The target was human T cell receptor alpha variable 9-2.

Target sequence: DSVTQMEGPVTLSEEAFLTINCTYTATGYPSLFWYVQYPGEGLQLLLKATKADDKGSNKGFEATYRKETTSFHLEKGSVQVSDSAVYFCALS

Starting nanobody, numbered sequentially along the chain: DVQLQESGGGLVQAGGSLRLSCAASGSISSFPLLGWWRQAPGKEREFVARINSSGSTYLADSVKGRFTISIDSAENTLALQMNRLKPEDTAVYYCFAAADDVYWGQGTQVTVSS

Predicted structure:
Amino acid sequence: DSVTQMEGPVTLSEEAFLTINCTYTATGYPSLFWYVQYPGEGLQLLLKATKADDKGSNKGFEATYRKETTSFHLEKGSVQVSDSAVYFCALS
Amino acid sequence: DVQLQESGGGLVQAGGSLRLSCAASGSISSFPLLGWWRQAPGKEREFVARINSSGSTYLADSVKGRFTISIDSAENTLALQMNRLKPEDTAVYYCFAAADDVYWGQGTQVTVSS
């Protein structure tokens, strides 16, 4: 099983639409996760989805479990500078 | 609860190397995300490196090219190989394992002298 995502911290302009890509390869039905680490804080779970077509959401972020494209892209439509952080995609 | 235990810290001269290990009470390869962070005296916590269950890695810019993160499935440990150490790498290093919750180890001190 594997996950591929955009590397590195994301630096944001206000009001921008944010997409951070995540694609995966798995031999079953993994749960999909996004974690976030803000400056000076510990890692925390941002959102998850446990089966195909489920949508995870939290703090204005969304990601949809798309089995057809094997993706879990993280999106937010009205970002703030405070959303600048390192984002991590994972599966289990 | 998952218990994590770091080891391998110590005092090292600048330019030297250390290898940190993190042992888990359960199977370490079962976690979606594993990694290391550090905290120097008087500083905020700083992300160091992560590895996912597929072996894909990401390292902070400050350590890229010098540190390597890996999973040793046979030993059931997460490792951080630290090469070409600098005094600014001095910190307590913590491993973490993330599932629904995020678990943190107790930390191991790394001190790099000039």

All structures and binding outcomes here were predicted by computer, and none was measured.

The first round made the mutation F96W in the binder's CDR3, and the complex was predicted to form about as readily as before. Neither the starting design nor the variant with the larger aromatic ring settled into a reliable pose, so there were no contacts to compare. The starting design was kept.

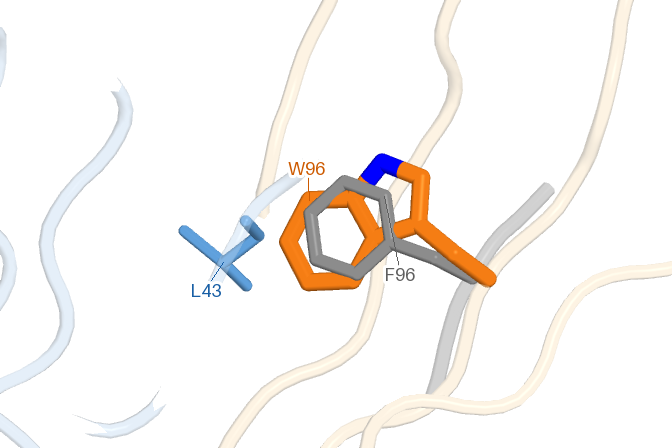
F96W beside target L43, with the old side chain in gray, the new one in orange and the target in blue. In every panel, a dashed line is a polar contact in that particular model; the discussion ignores those that don't recur across predictions.

Introducing S56I into CDR2 left the modelled grip on the target about the same. Trading a small hydroxyl for a branched hydrocarbon did not resolve how the binder sat, and the mutation was dropped.

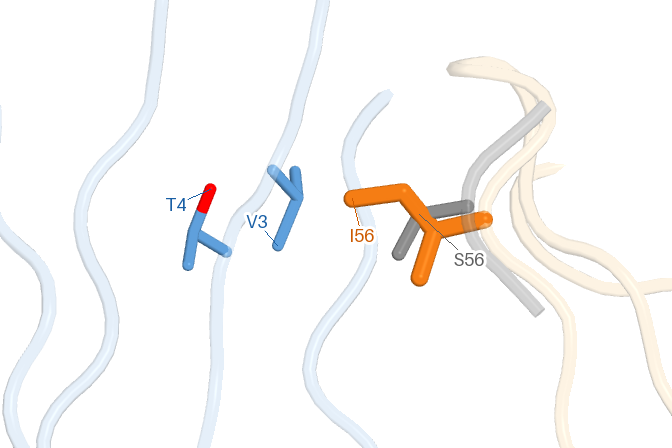
S56I with target V3 and T4.

For S53G, also in CDR2, predicted affinity was similar to that of the starting design. Glycine gives a backbone more freedom, but the placement stayed uncertain and S53 was retained.

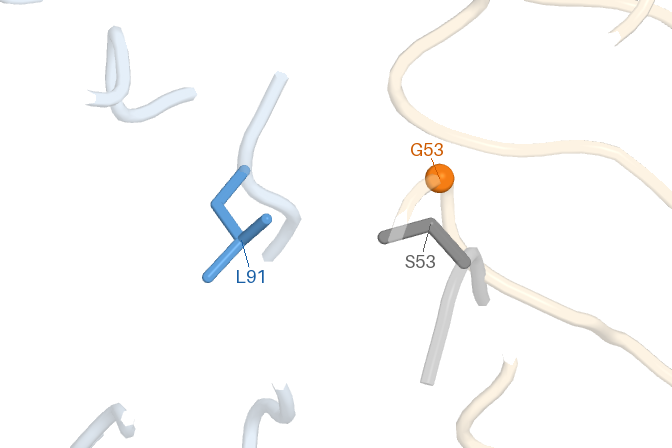
S53G with target L91.

The binder carrying A98I in CDR3 underperformed the starting design in predicted binding. The bulkier side chain may have been hard to accommodate, though no dependable pose existed to confirm this. A98 stayed.

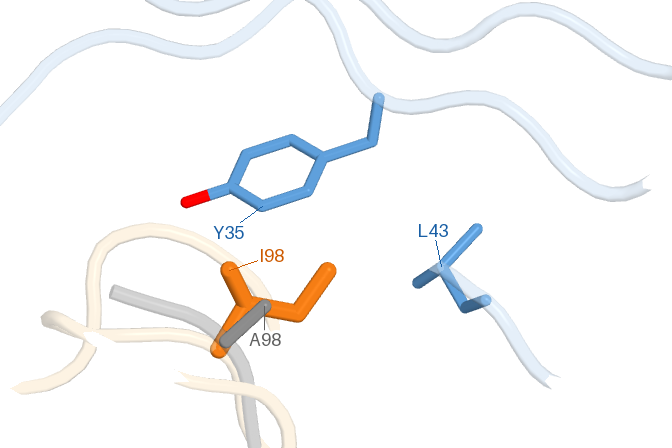
A98I with target Y35 and L43.

With P32Y in CDR1, R50M in CDR2 and A98K in CDR3 together, the complex was predicted to form less readily. The set added an aromatic ring and moved a positive charge between loops. With the pose still unresolved, the loss could not be traced to any one mutation, and all were discarded.

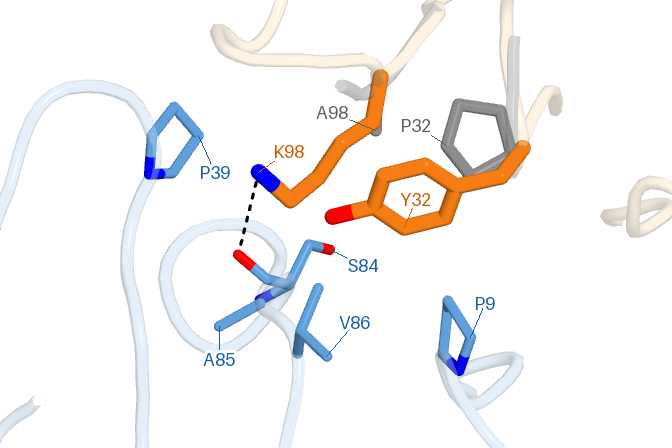
P32Y and A98K with target P9, P39, S84, A85 and V86, the old binder laid onto the new pose.

Combining S53G and G55A in CDR2 with A99S in CDR3 improved the modelled grip. A defined pose emerged, in which the backbone of binder S99 hydrogen-bonded to Y35 on a target strand. Binder G53 only grazed target D1 and L91, and A55 brushed D1. S53G had made no difference alone, so the gain presumably needed at least one of its companions. This variant became the best design so far.

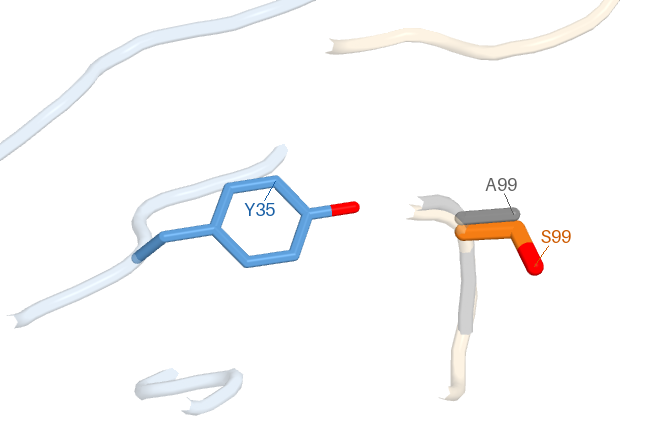
A99S with target Y35.

For F31L in CDR1 together with N52F and S56G in CDR2, predicted affinity was far lower than for the best design so far. Binder F31 had made no lasting contact, but N52 and S56 had both rested against target V3, and had hydrogen-bonded to the target backbone at C89 and V3 respectively. The variant no longer had a reliable pose. Disturbing these CDR2 contacts was a plausible cause, though the mutations were not separated, and none was kept.

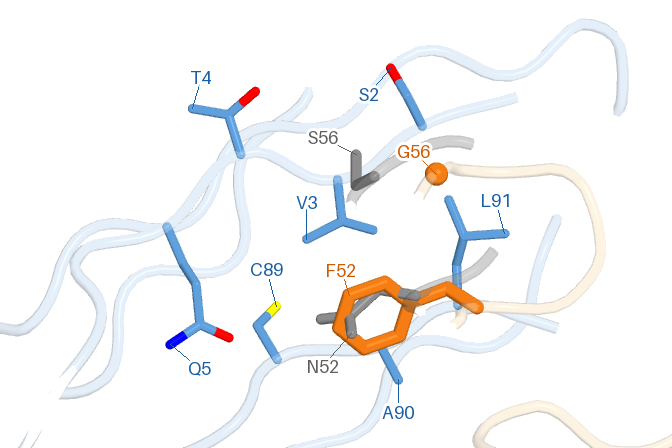
N52F and S56G with target S2 to Q5 and C89 to L91.

The binder carrying A98F fell far short of the best design so far in predicted binding. Binder A98 had lain against target Y35 and hydrogen-bonded to it through its backbone, and with phenylalanine the defined pose disappeared. Together with the earlier isoleucine and lysine variants, this suggested that a close backbone approach left little room for a large side chain. Alanine was retained.

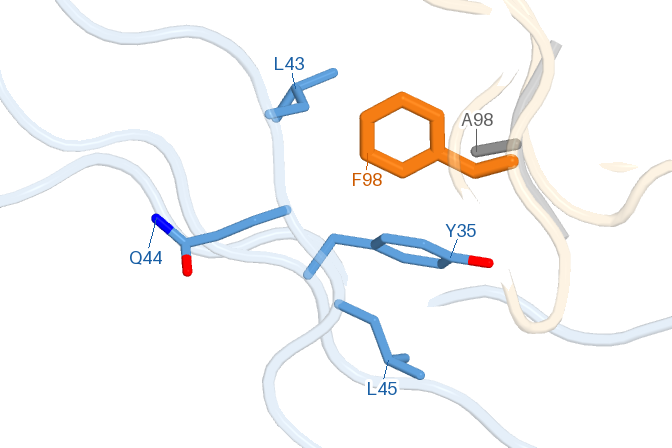
A98F with target Y35, L43, Q44 and L45.

Upon N52I in CDR2, the complex was predicted to form far more readily. Isoleucine gave up the asparagine's hydrogen bond to the target C89 backbone, but kept the contact with V3 and added A90. These nonpolar strand residues probably suited a compact hydrocarbon better than an amide. Binder Y58 also gained a hydrogen bond to the target V3 backbone. Binder L33 left target F88, and the hydrogen bonds from binder R50 to target Q5 and from S54 to the D1 backbone were lost. The mutation was carried forward.

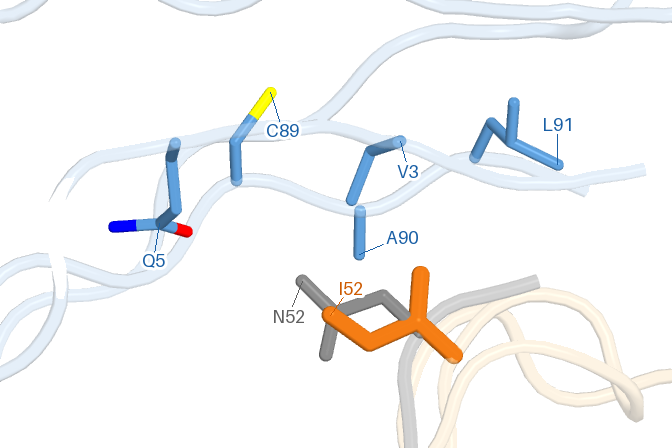
N52I with target V3, Q5, C89, A90 and L91.

Adding F96L in CDR3 greatly strengthened the modelled grip. Both side chains lay against L43 in a target loop, so the local contact alone did not explain the gain. The smaller leucine may have let the surfaces settle differently: binder L33 reached target A90, and framework E44 met target G40 and hydrogen-bonded to its backbone, while framework W37 lost its close packing with target Q37. This became the best design so far.

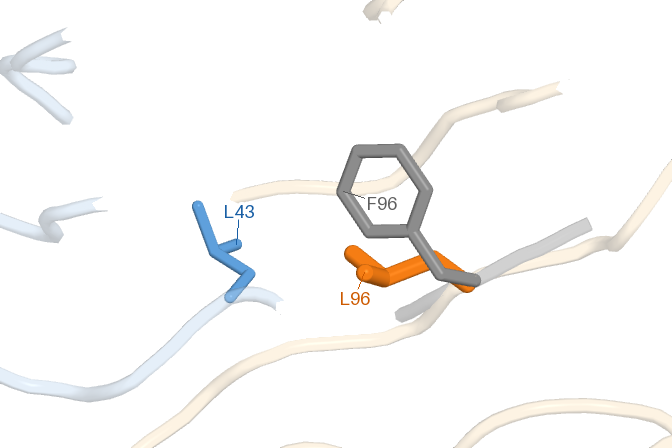
F96L with target L43.

For R50Y in CDR2, predicted affinity was lower. Binder R50 had formed a salt bridge with target E7 while leaning on F88. Tyrosine kept F88 and added P9, and binder L33 regained F88, but an uncharged ring could not replace the ion pair. That probably contributed to the loss, as did the disappearance of other CDR2 contacts, including the backbone hydrogen bond between binder G53 and target L91. R50 stayed.

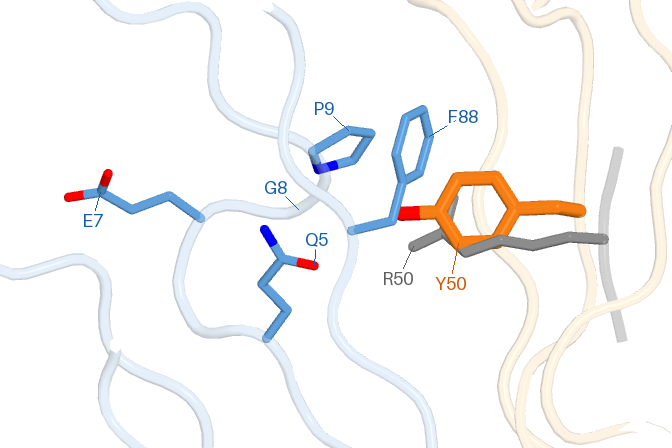
R50Y with target Q5, E7, G8, P9 and F88.

The binder carrying Y58R in CDR2 did far worse than the best design so far in predicted binding. The tyrosine had both covered target V3 and hydrogen-bonded to its backbone, whereas arginine merely skimmed M6 and E7. Binder L33, R50 and G53 also lost their contacts with target A90, F88 and L91 respectively. A flexible, charged side chain seemed a poor substitute for the ring, even near an acidic residue, and it was dropped.

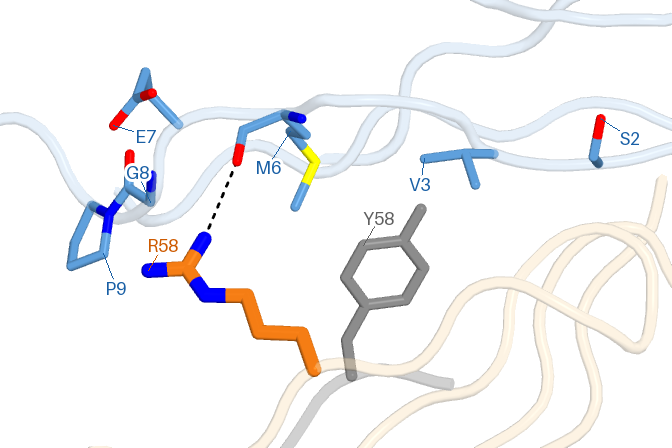
Y58R with target S2, V3 and M6 to P9.

Upon P32W in CDR1, the complex was predicted to form less readily. Tryptophan touched target F33, L91 and S92, as proline had, and added a hydrogen bond to Y35. However, binder A98 lost its own bond to Y35, I52 left target V3, and the G53 bond to target L91 broke. The large ring apparently gained its contact at the expense of the other loops, so proline was retained.

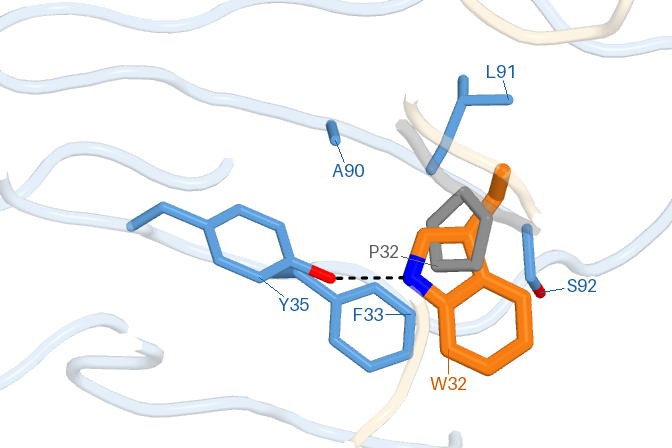
P32W with target F33, Y35, A90, L91 and S92.

Introducing I52L and G53S in CDR2 with L96F in CDR3 greatly loosened the modelled grip. Binder L52 touched target V3 and A90 but missed L91, which I52 had by then reached. S53 still hydrogen-bonded to the target L91 backbone, though no longer backbone to backbone, and F96 stayed against L43. Binder S54 gained target D1 and S2, while P32 lost L91, L33 lost A90 and W37 lost its hydrogen bond to Q37. The set reversed the favorable F96L, but each mutation's share was unknown, and none was kept.

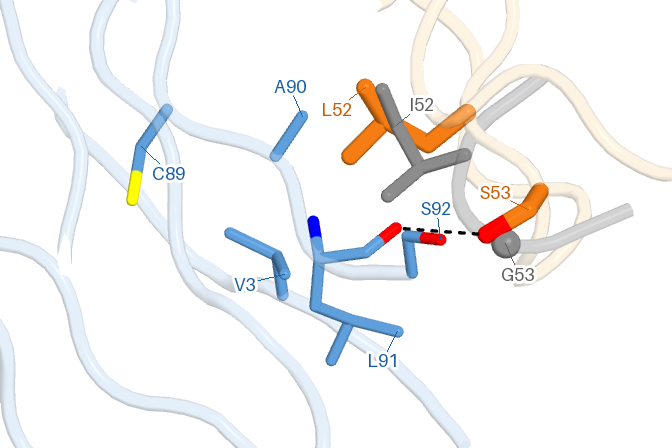
I52L and G53S with target V3 and C89 to S92.

For L33F in CDR1, predicted affinity was far lower. Leucine had fitted against target Y35 and A90, whereas phenylalanine kept Y35 and exchanged A90 for L43 and F88. Hydrogen bonds from binder R45, G53 and S56 to target Q37, L91 and D1 respectively were lost. The ring probably shifted the binder at a cost that its new hydrophobic contacts could not repay, and L33 stayed.

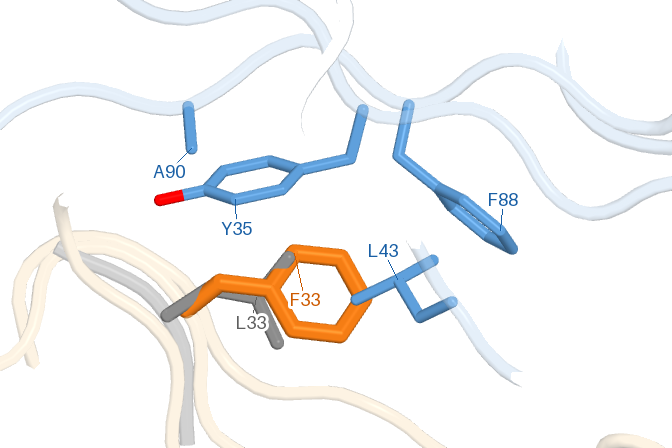
L33F with target Y35, L43, F88 and A90.

The binder carrying I52L alone fell far below the best design so far in predicted binding. Of target V3, A90 and L91, leucine reached only V3. Binder L33 also lost target A90, and G53 and S56 lost their hydrogen bonds to the target backbone. Since leucine and isoleucine are equal in size and similarly nonpolar, the site seemed to depend on shape, with isoleucine branching closer to the backbone. I52 was retained.

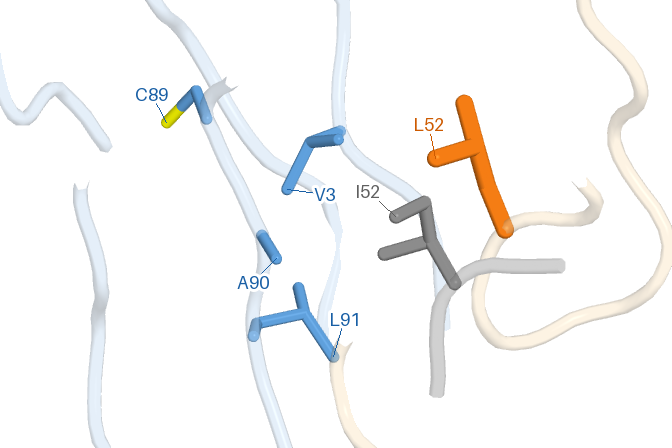
I52L with target V3, C89, A90 and L91.

Upon L33Y in CDR1, the complex was predicted to form far less readily. Like phenylalanine, tyrosine lay against target Y35, L43 and F88 and gave up A90. Binder W37 pressed against target Q37 but lost its hydrogen bond there, G53 lost its bond to L91, and Y58 no longer covered V3. The similar results pointed to ring bulk more than the hydroxyl, and the mutation was discarded.

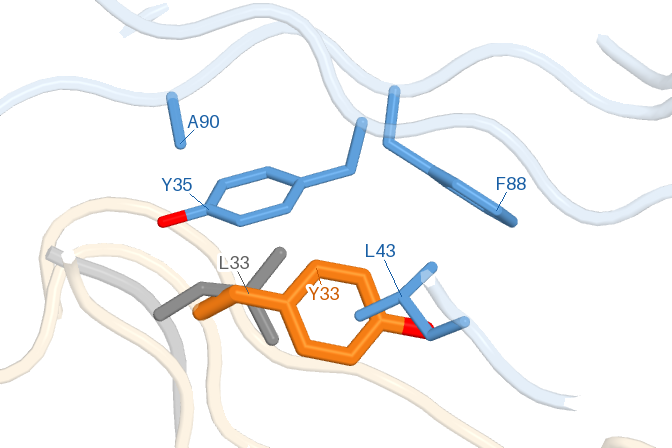
L33Y with target Y35, L43, F88 and A90.

Introducing Y58T into CDR2 greatly weakened the modelled grip. Threonine made neither of tyrosine's interactions with target V3 and only grazed E7. Binder L33 lost target A90, and S56 lost its bond to the D1 backbone. Taken with Y58R, this suggested that neither a hydroxyl nor length was enough without the ring. Y58 stayed.

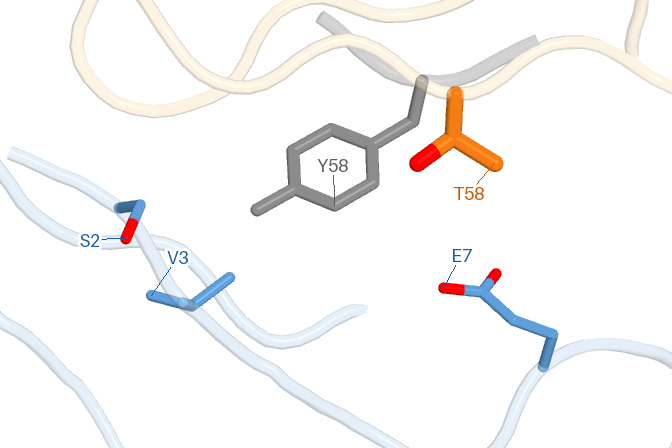
Y58T with target S2, V3 and E7.

For G53P in CDR2, predicted affinity was far lower. Glycine had made a backbone-to-backbone hydrogen bond with target L91, while proline held no stable contact. Proline lacks an amide hydrogen and restricts the backbone, either of which could have prevented that bond. Binder P32 also lost target L91, and S56 lost D1 and S2, despite new contacts such as binder A55 with target D1. Glycine was retained.

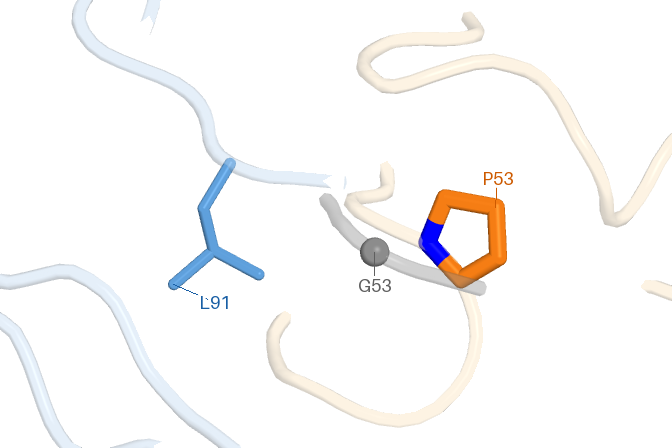
G53P with target L91.

The best design overall carried N52I, S53G, G55A, F96L and A99S. It had a confidently modelled interface and was predicted to bind far better than the starting nanobody.

Final sequence: DVQLQESGGGLVQAGGSLRLSCAASGSISSFPLLGWWRQAPGKEREFVARIIGSASTYLADSVKGRFTISIDSAENTLALQMNRLKPEDTAVYYCLAASDDVYWGQGTQVTVSS

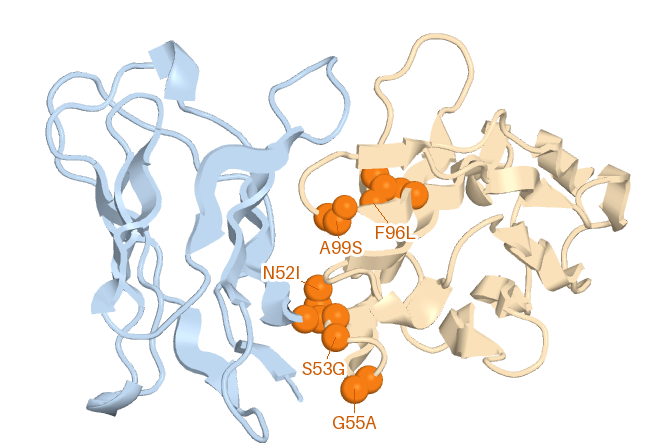
The whole final complex, with the target in pale blue, the binder in pale orange and the side chains that differ from the start as orange spheres.

Against this target, the predictions favored closely fitting nonpolar side chains combined with hydrogen bonds involving the backbone. In CDR2, that meant isoleucine at 52 against target V3, A90 and L91, glycine at 53 bonding to L91, and tyrosine at 58 on V3. R50 supplied a positive charge for target E7, and S56 a hydrogen bond to the D1 backbone. In CDR1, the preferred residues were proline at 32 against target F33, L91 and S92, and leucine at 33 against Y35 and A90. In CDR3, they were leucine at 96 against target L43 and a small residue at 98, whose backbone joined that of S99 in bonding to Y35.

Other contacts were modelled but not tested by mutation. Binder D100 formed a salt bridge with target K48, and V102 lay against Y35, L43 and Q44. Framework W37, E44, R45, F47 and W104 covered the target's Q37 to L43 stretch and F88.

The predictions argued against aromatic rings at binder positions 32, 33 and 96, bulk at 98, leucine at 52, proline at 53, and removal of the charge at 50 or the ring at 58. A new local contact was often outweighed by losses elsewhere, and the backbone bond between binder G53 and target L91 was a frequent casualty.